Mutating a minibinder against a LUD domain-containing protein

The binder covered an exposed strand of the LUD domain-containing protein, a neighboring helix, and loops rich in aromatic and basic side chains. All structures and binding outcomes described here were computed from models of the complex, and none was measured.

Target sequence: MDKNIEWLYNLKAQNMTKILLSKEYDAILVKNLEELKNSMLSKVFLDESFVLDQTPFIESLDFIHSIAKKGCRIYDYKKEPNAILADNFIVGCDFITENGELIFLDDFSSCASLFGPKRVFVIAGINKFIKNLAEFETMAPEILKIRNYFSETSDNFSLIHHGRKFPDKYTIFIVPEDIGF

Starting binder sequence: SRRIRILERLFAADYSAIAFFSLPDGGYRAYVAVLEEDDDGNPVYSIYEVDVDNPGNRTLVETIDLR

Co-folded model of the target and the binder:
Amino acid sequence: MDKNIEWLYNLKAQNMTKILLSKEYDAILVKNLEELKNSMLSKVFLDESFVLDQTPFIESLDFIHSIAKKGCRIYDYKKEPNAILADNFIVGCDFITENGELIFLDDFSSCASLFGPKRVFVIAGINKFIKNLAEFETMAPEILKIRNYFSETSDNFSLIHHGRKFPDKYTIFIVPEDIGF
Amino acid sequence: SRRIRILERLFAADYSAIAFFSLPDGGYRAYVAVLEEDDDGNPVYSIYEVDVDNPGNRTLVETIDLR
């Protein structure tokens, strides 16, 4: 990666982490994907269950193998109707605003981010950062058009405005990389 | 937009965890998760359906035990 781009990505990630901390989230800046994986796995408890978002990025981290190796139960939400009962949810959000709002668009993630799991681990690269809700309204229809082409989705969403009223529920890992989706 | 105005109204009512649904008739439905305590002081999440035009008017839908 070009050092100027790497420096810019680190600056963007640092600034967003500060915003999220000011909104009372448990926000963690990680240096790279290896540190992300190690930090996430340090929070895995043996007797707890997990459900994971099934996006290409989340699957590329191979958390399922690592978590299963510790002996934790893992739900597959596409096969198991009780996956919402998992103790922990690992997800990439769709947007984070510069006002610290987390936004989830997919049908399962919009529910599981608020309901069911008692802990939610959110992973976001710099490509998820937007300025405000007005930008969300501009960008969300374009994403939904793409998703509706490949599958039936709604334009429903969930939003978390700050972490103040949810101590110990939301942990946000900020990665200074473009993680796709 | 009306969605942003509704969200800002919910923020002003001190709601911070919102599920937002668009209805076929062009209206909206919102649910909020609120951290509360039961009668014994144990933490619970209460899920309310809120009136998007008057967010103080809400109906308990479900309670989720955090233990």

The 67-residue binder paired its first strand with target F157 and L159, laid its helix against target L133 and E137, and met target F115 and F166 with the face of its sheet. Each step was compared with the reference, the best design up to that point. Mutations always refer to the binder.

Step 1. A33→N replaced a second-strand alanine that only grazed target F166. The mutation was predicted to strengthen binding and entered the reference. Asparagine hydrogen-bonded to the backbone of target L114 and lay against F115 and F166. Its short amide probably suited a site where exposed backbone bordered aromatic rings.

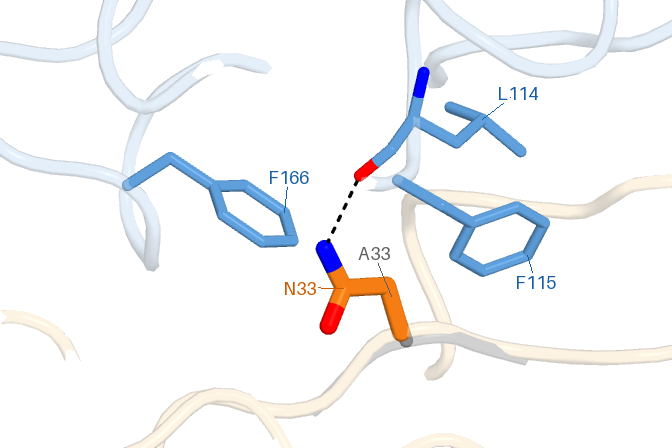
A33→N beside target L114, F115 and F166, with the old side chain in gray, the new one in orange and target residues in blue. Here and below, any dashes link polar atoms that lie close in one sampled model; only those that persist from model to model count as bonds in the text.

Step 2. In S16→A + Y31→I, the loop serine shared a backbone hydrogen bond with target H161 and touched H162, while the second-strand tyrosine skimmed F115. The pair was predicted to be beneficial and was carried forward. A16 kept the serine's contacts and added target F166, which binder N33 ceased to touch, and I31 settled against F115. Better nonpolar packing may explain the gain, but neither mutation was tested alone.

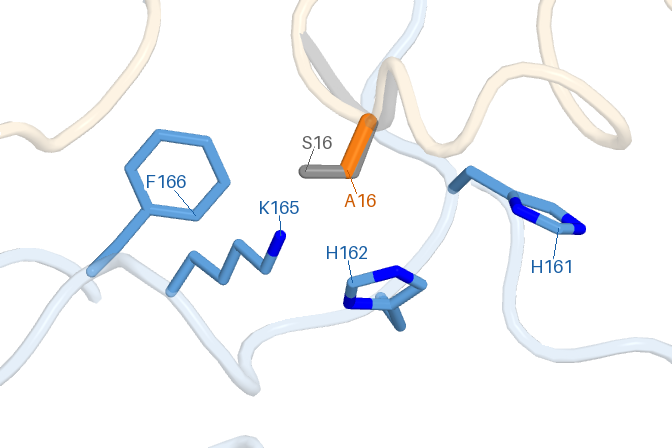
S16→A with target H161, H162, K165 and F166.

Step 3. F11→R + S22→L altered a helix phenylalanine nestled among target L133, L159 and H161, and a first-strand serine bonded to N156 through the backbone. Binding was predicted to weaken greatly, so the reference stood. R11 formed a salt bridge with target E101 and a hydrogen bond with H161 but left both leucines. L22 kept the backbone bond and pressed against target D155. Lost hydrophobic cover and a nonpolar group beside a carboxylate were both plausible costs.

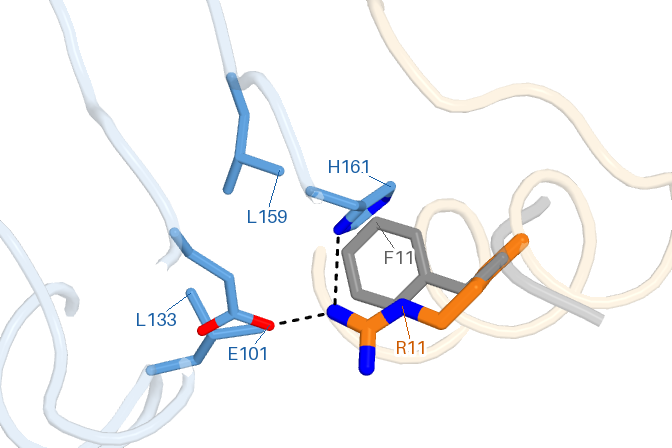
F11→R among target E101, L133, L159 and H161.

Step 4. Before D14→E + L35→F, the loop aspartate formed salt bridges with target R164 and K165, and the second-strand leucine rested on K165 and P167. The combination was predicted to be neutral and was not kept. E14 made no lasting contact, whereas F35 touched the same residues as leucine. The salt bridges may have been worth little because they competed with water.

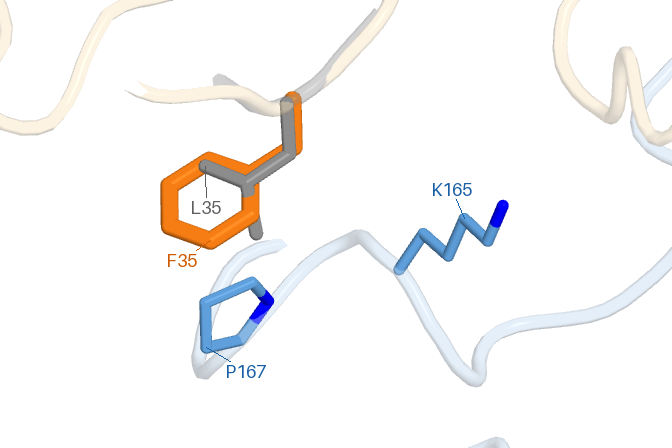
L35→F next to target K165 and P167.

Step 5. F21→Y + I64→G changed a first-strand ring lying on target N156 and a fourth-strand residue just within reach of G116. Predicted binding was essentially unchanged, as was the reference. Y21 still lay on N156, and G64 had no steady partner. Binder R67 gained contact with target K118, while binder Y45 lost K169. Neither the added hydroxyl nor the missing isoleucine seemed important.

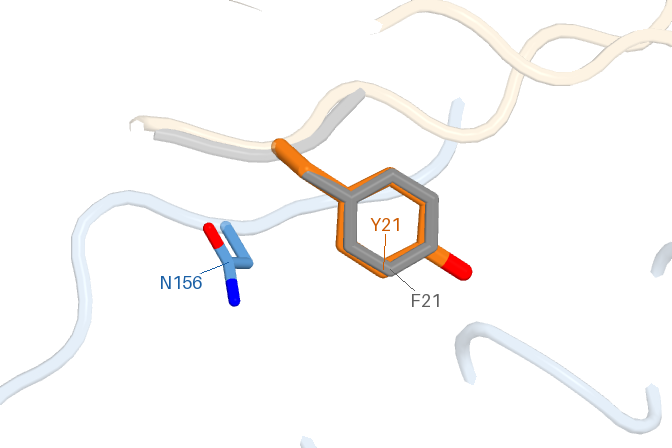
F21→Y against target N156.

Step 6. Y15→N + I18→E replaced a loop tyrosine that brushed target H161 and a first-strand isoleucine whose backbone paired with L159. This step was predicted to be strongly deleterious and was discarded. The model placed the binder too uncertainly to assign new contacts. A charge at position 18 might have disturbed the strand pairing or the binder's fold, although losing Y15 could also have contributed.

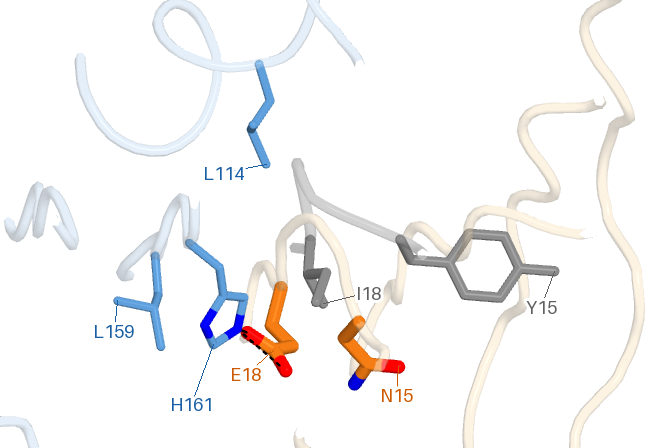
I18→E and Y15→N near target L114, L159 and H161.

Step 7. A16→D + I64→L involved the alanine adjoining target H161, H162 and F166, and the isoleucine at the edge of G116. The mutations were predicted to weaken binding and were dropped. D16 added a hydrogen bond to target H161 and a salt bridge with R164 but lost F166, while L64 remained peripheral. The new polar contacts may not have repaid the cost of stripping water from a carboxylate.

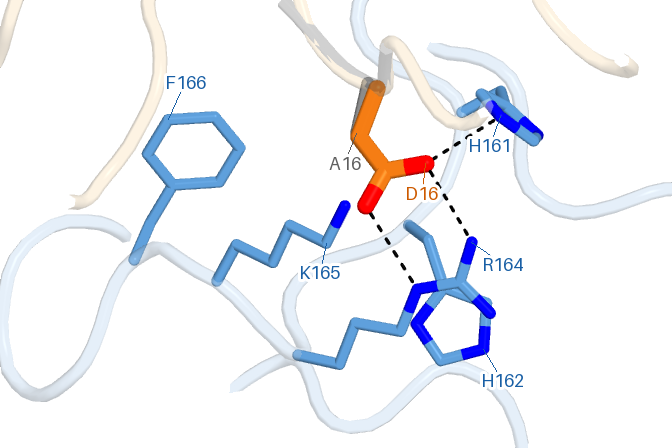
A16→D with target H161, H162, R164, K165 and F166.

Step 8. In A17→H + S22→I, a first-strand alanine touching target F166 was enlarged, as was the serine bonded to N156. A large loss of binding was predicted, and the reference was retained. H17 reached target L114, I160, F166 and Y170, but binder A16 lost F166 and binder L35 shifted from K165 to F166. I22 lay against target D155, as leucine had in step 3. That recurrence cast suspicion on hydrophobic bulk at position 22, without clearing the histidine.

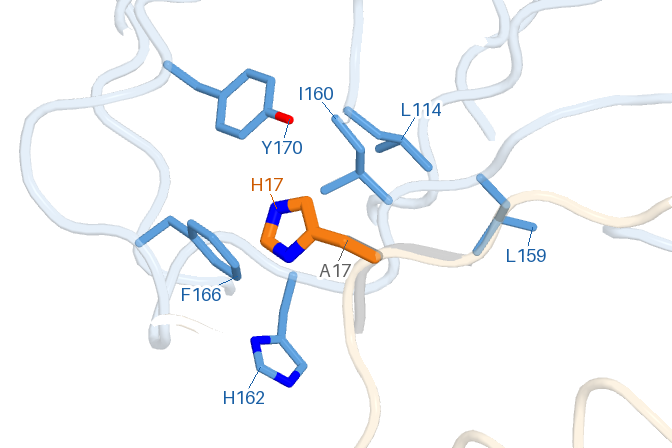
A17→H among target L114, L159, I160, H162, F166 and Y170.

Step 9. Y15→R changed only the loop tyrosine on the fringe of target H161. It was predicted to be deleterious and was not adopted. Arginine remained equally marginal, although binder I4 lost target A134 and binder N33 traded F115 for F166. The local contacts did not explain the result. Tyrosine may have supported the loop's shape, which would also fit step 6.

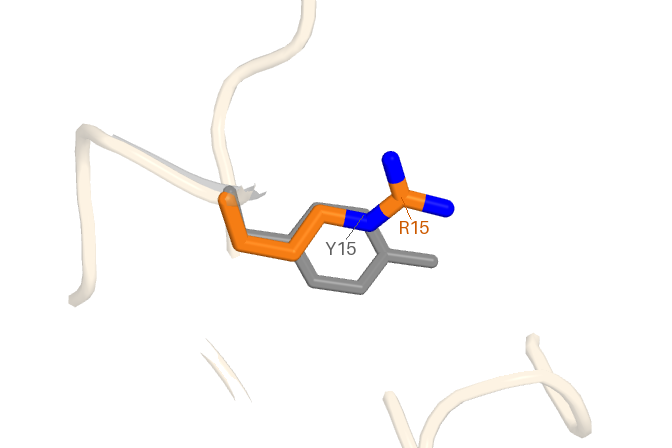
Y15→R, with no target residue near enough to be drawn.

Step 10. D14→G + L35→R returned to the aspartate paired with target R164 and K165 and the leucine lying over K165 and P167. The predicted effect was negligible, and the reference stayed. G14 lost the salt bridges, while R35 preserved the leucine's contacts, presumably through its aliphatic stem. As in step 4, both positions appeared tolerant.

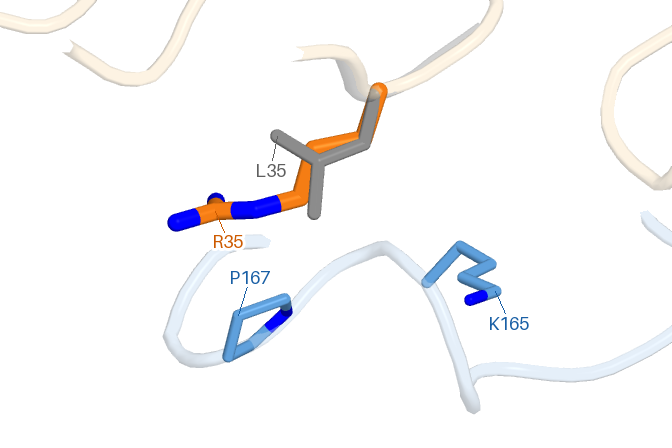
L35→R beside target K165 and P167.

Step 11. I4→Q replaced a helix isoleucine fitted against target L133, A134 and E137. The mutation was predicted to weaken binding and was set aside. Glutamine made only glancing contact with those residues. The hydrogen bond from binder S1 to target E137 also disappeared, as did the salt bridge from binder D14 to R164. A branched hydrophobic side chain probably seated the helix better than a flexible amide.

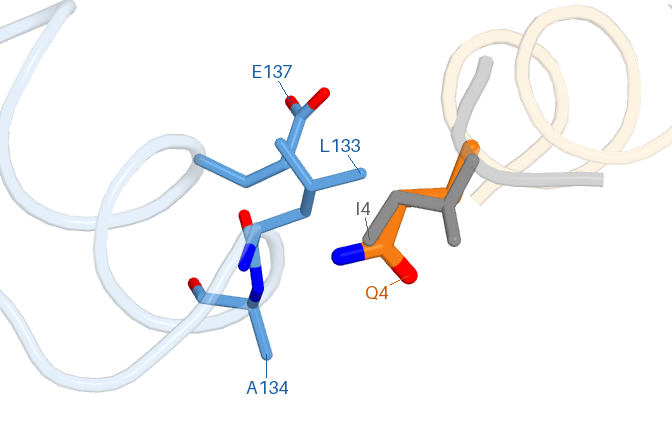
I4→Q facing target L133, A134 and E137.

Step 12. I47→V shortened a third-strand side chain that leaned on target F115. This was predicted to be neutral, and isoleucine was kept. Valine still reached the ring, suggesting that the extra carbon was dispensable.

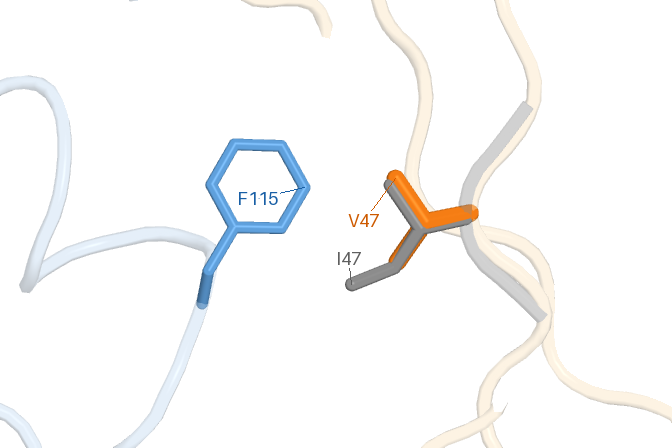
I47→V beside target F115.

Step 13. F21→Q removed the ring that covered target N156. Predicted binding hardly moved, leaving the reference in place. Glutamine maintained the contact. Together with step 5, this suggested that the polar surface there did not require an aromatic partner.

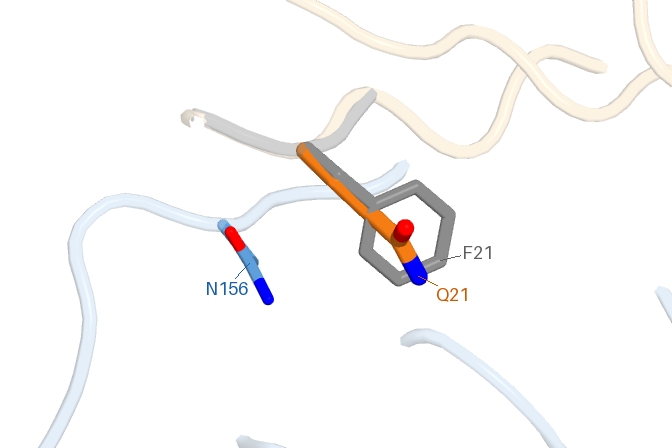
F21→Q next to target N156.

Step 14. A17→E + V34→E replaced the alanine beside target F166 and a second-strand valine with no consistent target contact. The pair was predicted to strengthen binding and became the reference. E17 extended along target F115, I160 and F166, forming a salt bridge with K169 and a hydrogen bond with Y170. E34 paired with target K165, displacing the salt bridge from binder D14, and binder N33 lost its bond to L114. Both glutamates plausibly complemented this basic loop, though their contributions were not separated.

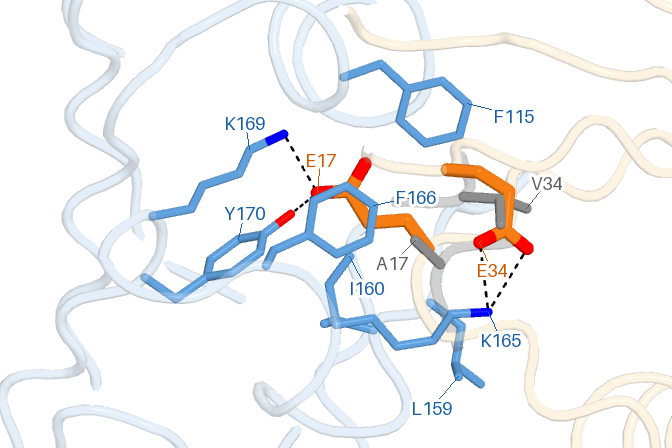
A17→E and V34→E with target F115, L159, I160, K165, F166, K169 and Y170.

Step 15. D14→Q + E17→R removed the aspartate engaging target H162, R164 and K165, and the glutamate bonded to K169 and Y170. The changes were predicted to be deleterious and were not retained. Q14 had no stable contact. R17 still lay among target I160, F166 and Y170 but brought a positive charge close to K169. Since D14 had seemed replaceable earlier, the charge reversal was the likelier cause.

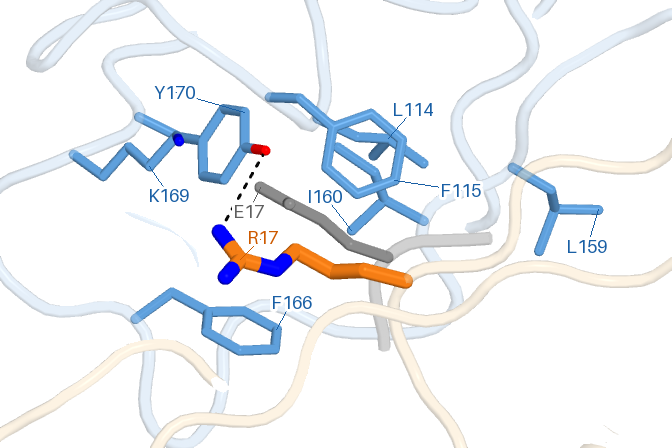
E17→R amid target L114, F115, L159, I160, F166, K169 and Y170.

Step 16. I31→R + R67→N altered the second-strand isoleucine, by then only skimming target F115, and the terminal arginine, which grazed K118. The step was predicted to leave binding about the same, and the reference held. Both replacements stayed at the margin of the interface, where side-chain identity apparently mattered little.

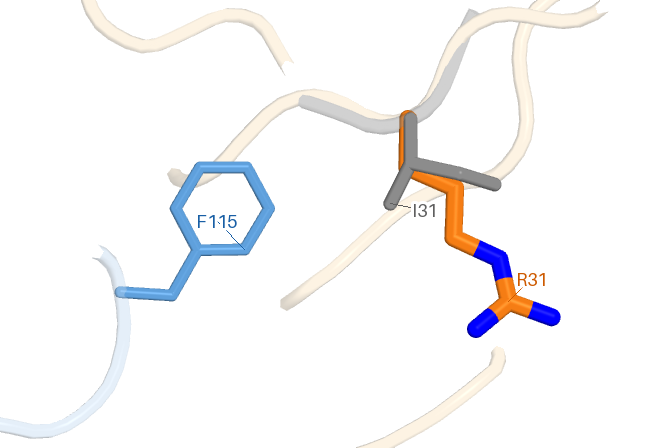
I31→R near target F115.

The best design was that of step 14, carrying S16→A + A17→E + Y31→I + A33→N + V34→E. It was predicted to bind far more strongly than the starting binder, with a confidently modeled interface.

Final binder sequence: SRRIRILERLFAADYAEIAFFSLPDGGYRAIVNELEEDDDGNPVYSIYEVDVDNPGNRTLVETIDLR

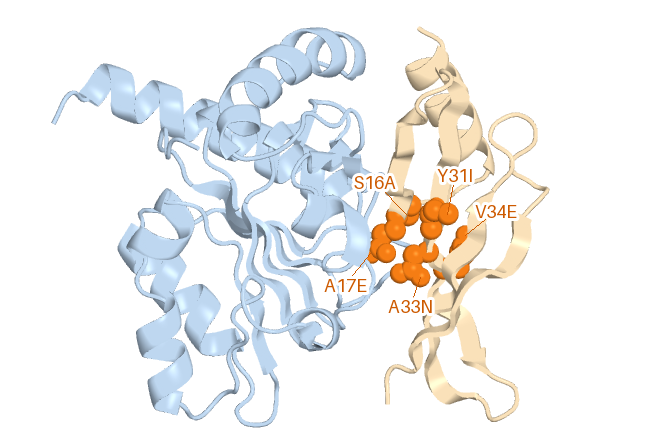
The final complex, with the target in pale blue, the binder in pale orange and side chains that differ from the start as orange spheres.

Overall, the predictions favored a binder whose residues 16, 18 and 20 paired through the backbone with target H161, L159 and F157, flanked by hydrophobic helix residues. These included I4 against target L133 and, less certainly, F11 over L133 and L159. Near target F115 and F166, they favored alanine at binder position 16 and asparagine at 33, whose amide bonded to the backbone of F115 in the final model. Glutamates at 17 and 34, taken together, suited target K169, Y170 and K165. Binder positions 14, 21, 31, 35, 64 and 67 appeared permissive, and valine could serve at 47.

The predictions argued against a polar residue like glutamine at binder position 4 and against replacing Y15. On the weaker evidence of paired mutations, they also disfavored charges at 11, 16 or 18, arginine or histidine at 17, and bulky hydrophobic residues at 22, beside target D155.